# Mutating a nanobody against an acyl carrier protein

The target is an acyl carrier protein from a Gemmatimonadota bacterium.

Target sequence: MHTSRSEIIARVRDFLQENFLYMHTNFQLGDDDGLLDKGVIDSMGIVEVISFIEAEFGVQALEEEVSQQNFGSLSAIARFVAEKQSLVTA

Starting nanobody, numbered sequentially along the chain: QVQLQESGGGLVQPGGSLRLSCAASGSISDANAVGWYRQAPGKQREPVAISLKGRGAFYAEPVKGRFTISRDNAQNKVYLQMNSLKPEDTAVYYCWLRLPGSSRPSWGQGTQVTVSS

Predicted starting complex, target first:
């Protein structure tokens, strides 16, 4: 199953809003904003995001793939998910 | 729809230990993640321990070294061993998991842990 990058971004954004940003009503998260750098999430927050991504999109992040390059922003996460979905083509 | 039921909470003195159990109504072997969250009165529910399938466990900083999550896939149970308990650990503890393809996690009803002299 292939999910567009814009749809992946939208779903991850909703997850972050519901779980981490609900108390920051005036904060707007851009697609390329650094999630750790902006204080949106902490290290346990990254683990929650991974759990969501794997369940929602049917992908698996290997331990060495858990990095700022792959999980540092909405855009990075969307690219990572889209690439993993391409490898799991039925 | 997996149902989760916690047990093992209670009143314990500072420095004491408790072991929480979570019984699942179905298989947990396919869960992407299992974990424990807690919520103290007037505070946000927060993750305490999360085990990602195929990768060890991750702990919130205040509980590292004191709490251990484990699971028994054959019996469909998740555990939280809590040692060296402090009054700050007082909260309702919730069992939690995510299954493949589910947009929302499953939550237990919670078990009260009270650490008080």
């Amino acid at each position: 199953m292939h999910t567009s990058r814009s749809e992946i971004i939208a779903r991850v954004r909703d997850f972050l809003q519901e779980n981490f940003l609900y108390m920051h009503t005036n904060f707007q998260l851009g697609d390329d904003d650094g999630l750790l750098d902006k204080g949106v999430i902490d290290s346990m927050g990254i683990v929650e995001v991974i759990s969501f991504i794997e369940a929602e999109f049917g992908v698996q992040a290997l331990e060495e793939e858990v990095s700022q390059q792959n999980f540092g922003s909405l855009s990075a996460i969307a690219r990572f998910v889209a690439e993993k979905q391409s490898l799991v083509t039925a | 729809q997996v149902q989760l039921q916690e047990s093992g909470g209670g009143l314990v003195q500072p420095g004491g230990s408790l072991r929480l159990s979570c019984a699942a109504s179905g298989s947990i072997s396919d869960a992407n993640a299992v974990g424990w969250y807690r919520q103290a009165p007037g505070k946000q529910r927060e993750p305490v321990a999360i085990s990602l399938k195929g990768r060890g466990a991750f702990y919130a900083e205040p509980v590292k070294g004191r709490f251990t999550i484990s699971r028994d896939n054959a019996q469909n149970k998740v555990y939280l061993q809590m040692n060296s308990l402090k009054p700050e650990d007082t909260a309702v503890y919730y069992c939690w998991l995510r299954l493949p393809g589910s947009s929302r996690p499953s939550w237990g009803q919670g078990t009260q842990v009270t650490v008080s002299s």

All structures and binding outcomes here are computer predictions, not measurements.

## Round 1: Position 50

Mutating the binder's isoleucine 50 to tyrosine is predicted to be very harmful. In CDR2, Ile50 packs against the target's Met44 and Val47. Tyrosine keeps both and adds packing and a hydrogen bond with target Glu48. Around it, binder Arg98 gains a salt bridge to Glu48, while binder Tyr37 stops packing against that residue. The added polar contacts do not pay off, perhaps because a ring fits this hydrophobic spot poorly. The starting sequence remains the working design.

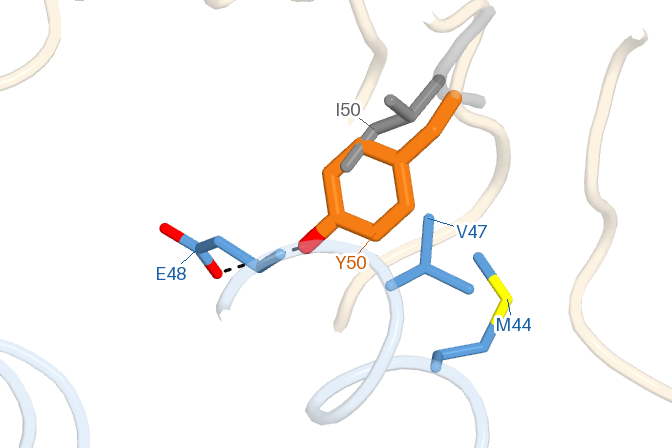
Isoleucine 50 (gray, the old side chain) to tyrosine (orange, the new one), with target Met44, Val47 and Glu48 in blue. Dashes in these pictures mark polar contacts in a single prediction; some don't hold up in repeat predictions, and the text doesn't count them.

## Round 2: Position 96

With tryptophan 96 to tyrosine, in CDR3, the nanobody is predicted to bind more weakly. Either ring only grazes the target's Ser51, but the mutation costs binder Arg98 its hydrogen bond to that serine. The larger tryptophan may help position Arg98, and it stays.

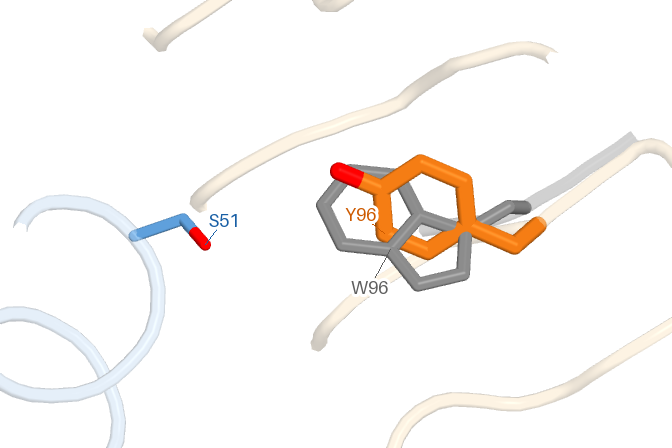
Tryptophan 96 to tyrosine, beside target Ser51.

## Round 3: Position 53

Lysine 53 to arginine is predicted to be harmless, though no improvement. Both long, positive side chains merely brush the target's Gln60 from CDR2, so the swap has little to act on. The working design keeps lysine.

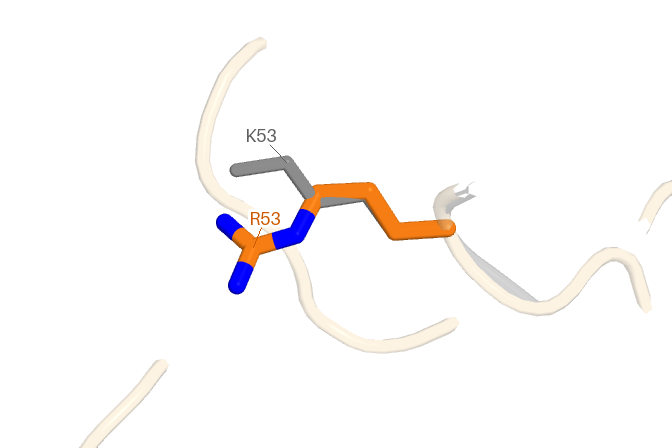
Lysine 53 to arginine, with no target residue near enough to draw.

## Round 4: Position 55

Changing arginine 55 to proline in CDR2 is predicted to be helpful. The arginine forms a salt bridge with the target's Glu54 and a hydrogen bond to the backbone of its Ala61. Proline gives up both and instead packs against target Ala61, Glu63 and Val66.

Exposed salt bridges often contribute little, since water competes for the charges. A compact nonpolar ring may suit this surface better, and proline may also stiffen the binder's loop. Pro55 enters the working design.

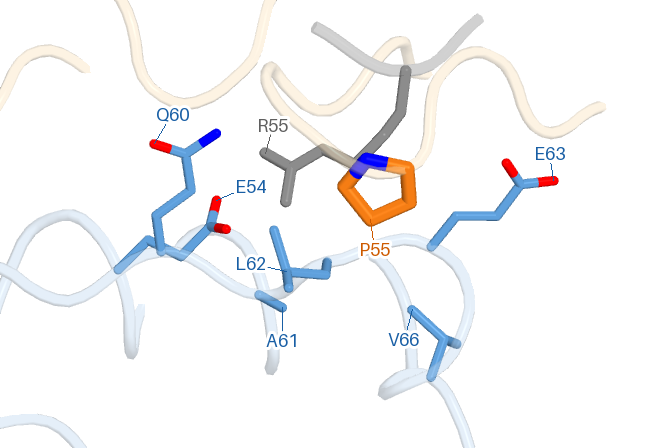
Arginine 55 to proline, with target residues including Glu54, Ala61, Glu63 and Val66.

## Round 5: Position 99

The mutation leucine 99 to isoleucine is predicted to weaken binding sharply. Leu99, in CDR3, makes only glancing contact with the target's Ala55, yet the variant has no reliable docked pose. So slight a contact cannot explain this; possibly isoleucine's branch next to the backbone disturbs the loop. Leucine is retained.

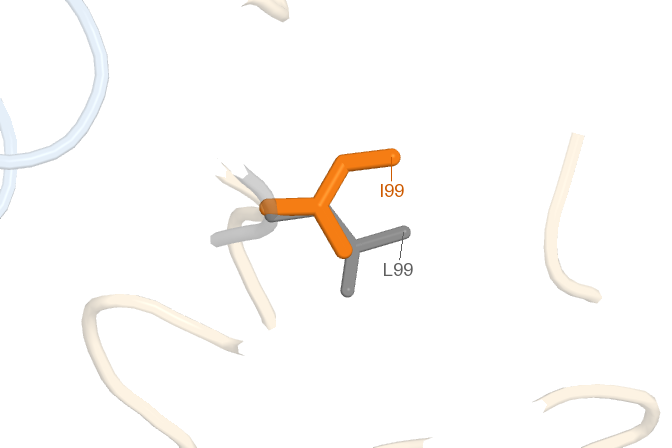
Leucine 99 to isoleucine, overlaid on the earlier design's pose, with no target residue close enough to show.

## Round 6: Position 58

Phenylalanine 58 to tyrosine leaves predicted binding about where it was. In the working design, this CDR2 ring rests on the target's Val47 and Val66. Tyrosine holds on to Val47 but loses Val66, suggesting that a ring against Val47 is what counts most. Phe58 stays.

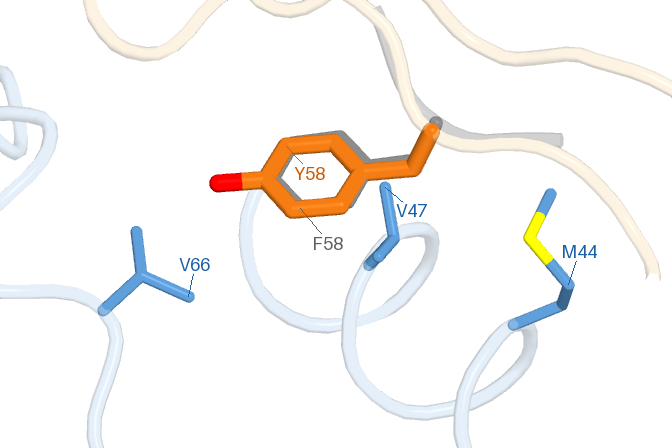
Phenylalanine 58 to tyrosine, with target Met44, Val47 and Val66.

## Round 7: Position 102

For serine 102 to threonine, the prediction is neutral. This CDR3 serine skims the target's Ala55, and threonine skims both Ala55 and Glu56. The extra methyl group seems too peripheral to matter, and the mutation is not adopted.

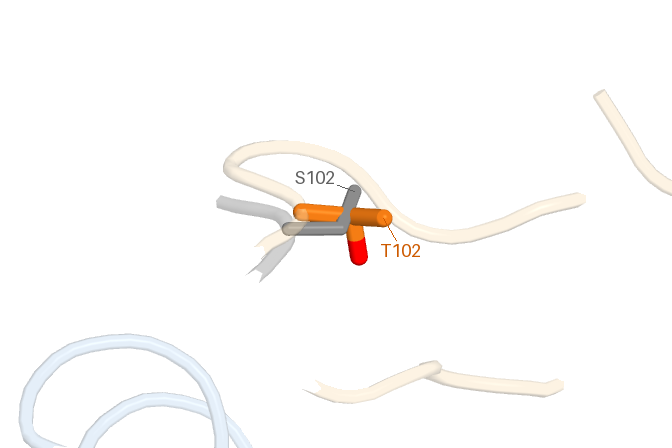
Serine 102 to threonine, with no target residue within drawing range.

## Round 8: Position 50

Predicted binding is far weaker with isoleucine 50 to histidine. Ile50 now packs against target Met44, Val47 and Glu48, whereas the histidine variant cannot be placed with confidence. Like tyrosine, histidine is a flat ring with a polar group, so the site appears to prefer an aliphatic side chain. Isoleucine is kept.

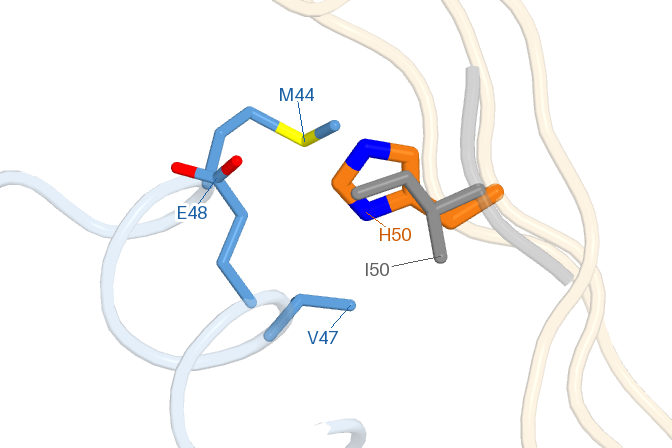
Isoleucine 50 to histidine, laid onto the earlier pose beside target Met44, Val47 and Glu48.

## Round 9: Position 99

With leucine 99 to phenylalanine, the nanobody is predicted to bind more tightly. Phenylalanine touches the target's Ala55 as lightly as leucine does. The difference shows in CDR1, where binder Asn32 gains a hydrogen bond to the backbone of target Ser51 and stops packing against target Glu54.

The benefit therefore looks indirect, perhaps a resettling of the binder's loops. Unlike isoleucine, both leucine and phenylalanine are unbranched at the first side-chain carbon, which may be what CDR3 needs here. Phe99 joins Pro55 in the working design.

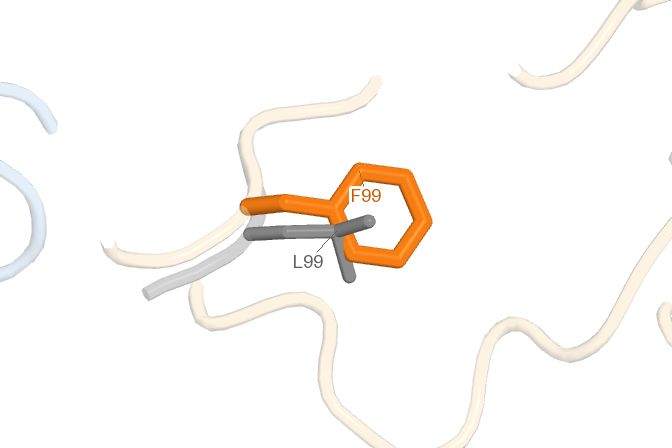
Leucine 99 to phenylalanine, with no target residue near enough to appear.

## Round 10: Position 59

Tyrosine 59 to glutamate, in CDR2, is predicted to do substantial harm. Both residues make only marginal contact with the target's Met44, but binder Ile50 loses its packing against target Glu48. Tyr59 may support the binding surface from within the nanobody, and added negative charge may also be unwelcome near an acidic target. Tyrosine remains.

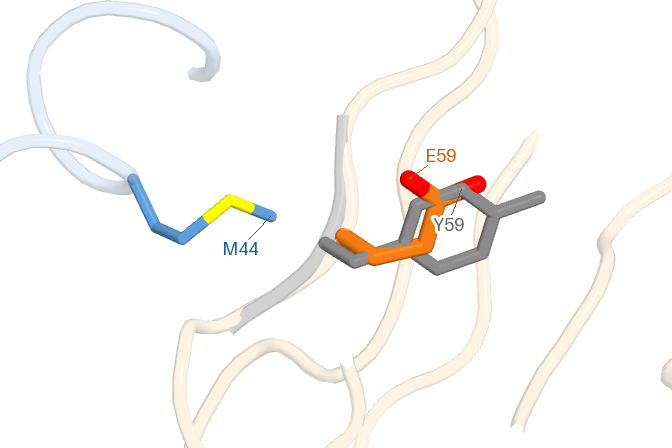
Tyrosine 59 to glutamate, near target Met44.

## Round 11: Position 58

A large drop in predicted binding follows phenylalanine 58 to leucine. The ring's packing on target Val47 and Val66 gives way to a complex with no dependable pose. Since tyrosine is tolerated, the position seems to need the reach and flat face of an aromatic ring, beyond simple hydrophobicity. The mutation is discarded.

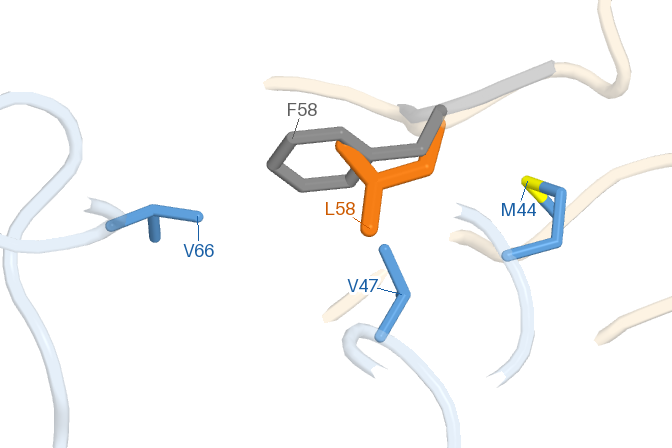
Phenylalanine 58 to leucine, superimposed on the earlier pose with target Met44, Val47 and Val66.

## Round 12: Position 32

Mutating asparagine 32 to isoleucine is predicted to be strongly harmful. Asn32 hydrogen-bonds to the backbone of the target's Ser51 and packs against its Ala55. Isoleucine's side chain cannot make that bond, which may be why the variant finds no convincing pose. Asparagine stays.

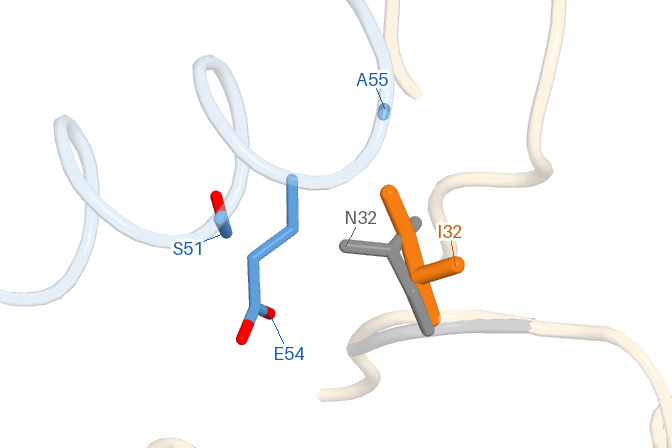
Asparagine 32 to isoleucine, placed on the earlier pose with target Ser51, Glu54 and Ala55.

## Round 13: Position 59

The variant with tyrosine 59 to tryptophan is predicted to bind much more weakly. The faint touch on target Met44 disappears, and Trp59 has no stable target contact. The pose shifts, and binder Ile50 again loses target Glu48. Because a neutral ring does damage just as glutamate does, a structural role for Tyr59 fits better than charge alone. The working design is unchanged.

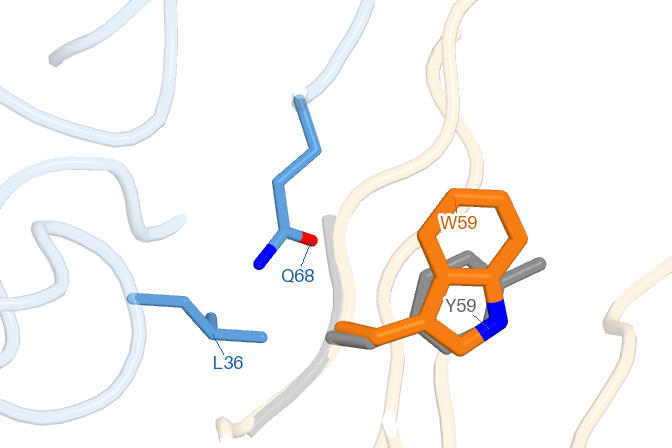
Tyrosine 59 to tryptophan, with the old binder laid onto the new pose and target Leu36 and Gln68 drawn.

## Round 14: Position 32

Asparagine 32 to tyrosine is predicted to impair binding severely. In place of asparagine's hold on target Ser51 and Ala55, there is no trustworthy pose. Tyrosine can form hydrogen bonds, but its hydroxyl lies much farther out. Together with the isoleucine result, this suggests a need for a small polar side chain, and Asn32 is kept.

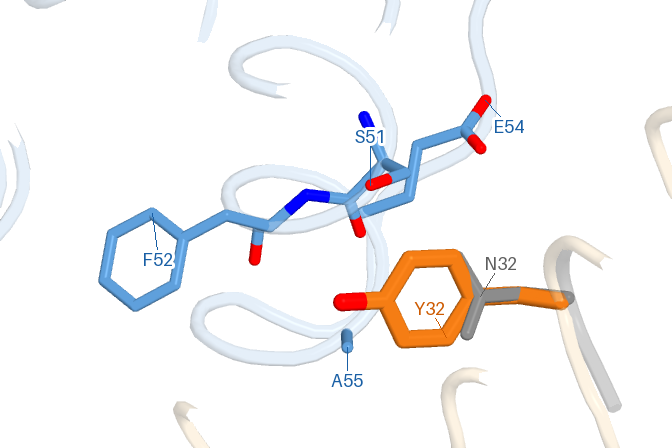
Asparagine 32 to tyrosine, overlaid on the earlier pose with target Ser51, Phe52, Glu54 and Ala55.

## Round 15: Position 98

Changing arginine 98 to lysine is predicted to be very harmful. From CDR3, Arg98 hydrogen-bonds to the target's Ser51 and packs along its Ser51, Phe52 and Ala55. Lysine preserves the charge, yet its placement on the target is uncertain. Arginine's flat guanidinium group probably offers a packing surface and bonding geometry that an amine cannot match. Arg98 stays.

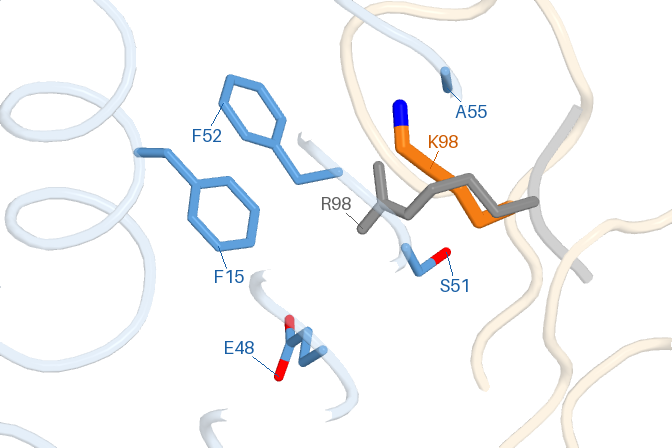
Arginine 98 to lysine, with target Phe15, Glu48, Ser51, Phe52 and Ala55.

## Round 16: Position 54

Glycine 54 to alanine is predicted to make little difference. This CDR2 glycine lies lightly against target Gln60, Ala61 and Glu63. Alanine packs against target Gln60 and Leu62, while binder Asn32 loses its packing on target Ala55. Gain and loss may cancel, and the working design retains glycine.

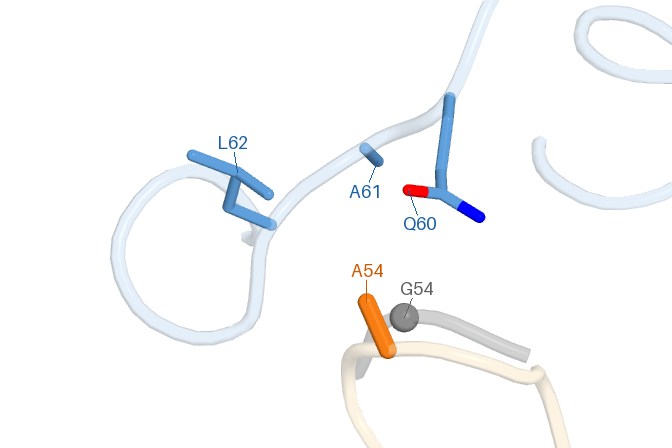
Glycine 54 to alanine, with target Gln60, Ala61 and Leu62.

## Round 17: Position 98

With arginine 98 to alanine, predicted binding is far weaker. A methyl group can neither hydrogen-bond to target Ser51 nor cover the surface across Phe52 and Ala55, and no reliable pose emerges. As with lysine, the likely cause is loss of the guanidinium group. The mutation is dropped.

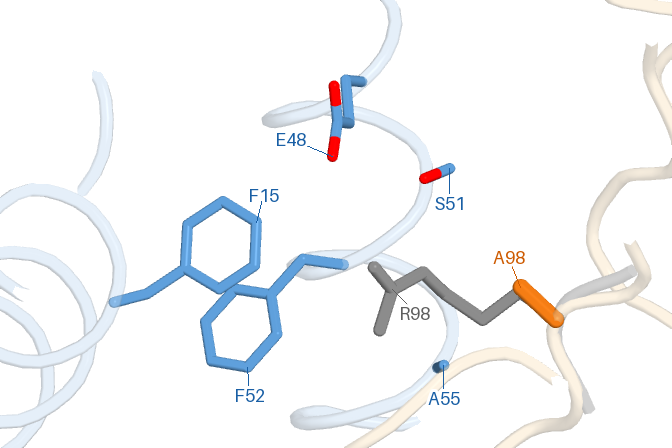
Arginine 98 to alanine, set on the earlier pose with target Phe15, Glu48, Ser51, Phe52 and Ala55.

## Round 18: Position 52

Leucine 52 to aspartate is predicted to cause a major loss of binding. Leu52, in CDR2, sits against the target's Val47, Ile50 and Ser51, and the aspartate variant does not dock convincingly. Burying a charge against this largely nonpolar patch, close to target Glu54, is probably costly. Leucine stays.

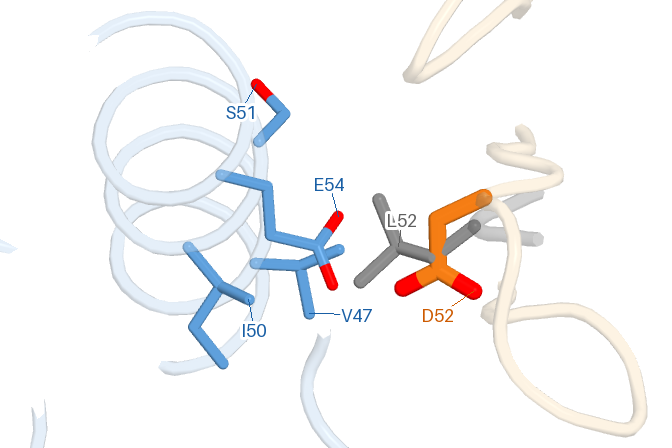
Leucine 52 to aspartate, laid onto the earlier pose with target Val47, Ile50, Ser51 and Glu54.

## The final design

The best design carries arginine 55 to proline and leucine 99 to phenylalanine. It is predicted to bind far more tightly than the starting nanobody, and its interface is modelled with confidence.

Final sequence: QVQLQESGGGLVQPGGSLRLSCAASGSISDANAVGWYRQAPGKQREPVAISLKGPGAFYAEPVKGRFTISRDNAQNKVYLQMNSLKPEDTAVYYCWLRFPGSSRPSWGQGTQVTVSS

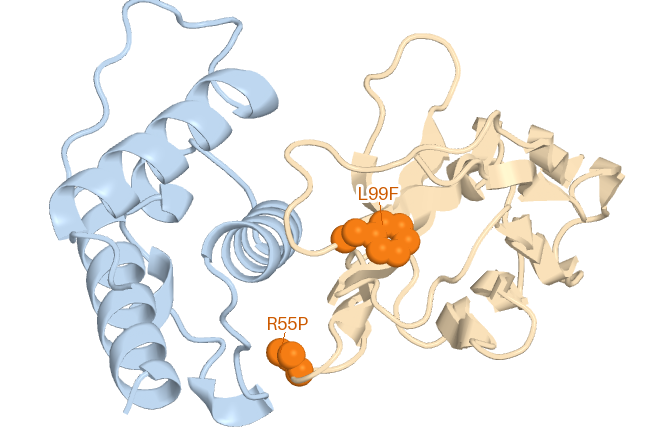
The whole final complex, with the target pale blue, the binder pale orange and the side chains that differ from the start as orange spheres.

## What this target wants from a binder

The predictions favor a binder that covers the target's helical surface from Met44 to Ala55. Its hydrophobic part, around Val47, takes aliphatic side chains at binder positions 50 and 52, here isoleucine and leucine, and phenylalanine or tyrosine at 58. Binder Pro55 extends the packing to target Ala61, Glu63 and Val66, and is preferred to a salt-bridging arginine.

Around target Ser51, the predictions favor specific polar partners: arginine at binder position 98 and asparagine at 32. Binder Trp96, Tyr59 and Phe99 hardly contact the target but appear to support residues that do. The modelled interface also includes hydrogen bonds from binder Tyr37 to target Glu48, from binder Gln44 to target Tyr22, and between the backbones of binder Gly101 and target Ala55. Binder Pro47 packs against target Met44, and binder Arg104 forms a salt bridge with target Glu18. These positions are not mutated, so their importance is untested.

Binder positions 53, 54 and 102 accept conservative changes without predicted gain. The changes to avoid on the binder, by these predictions, are polar rings at 50, negative charge at 52, leucine at 58, bulky or hydrophobic residues at 32, glutamate or tryptophan at 59, tyrosine at 96, a shorter side chain at 98, and isoleucine at 99.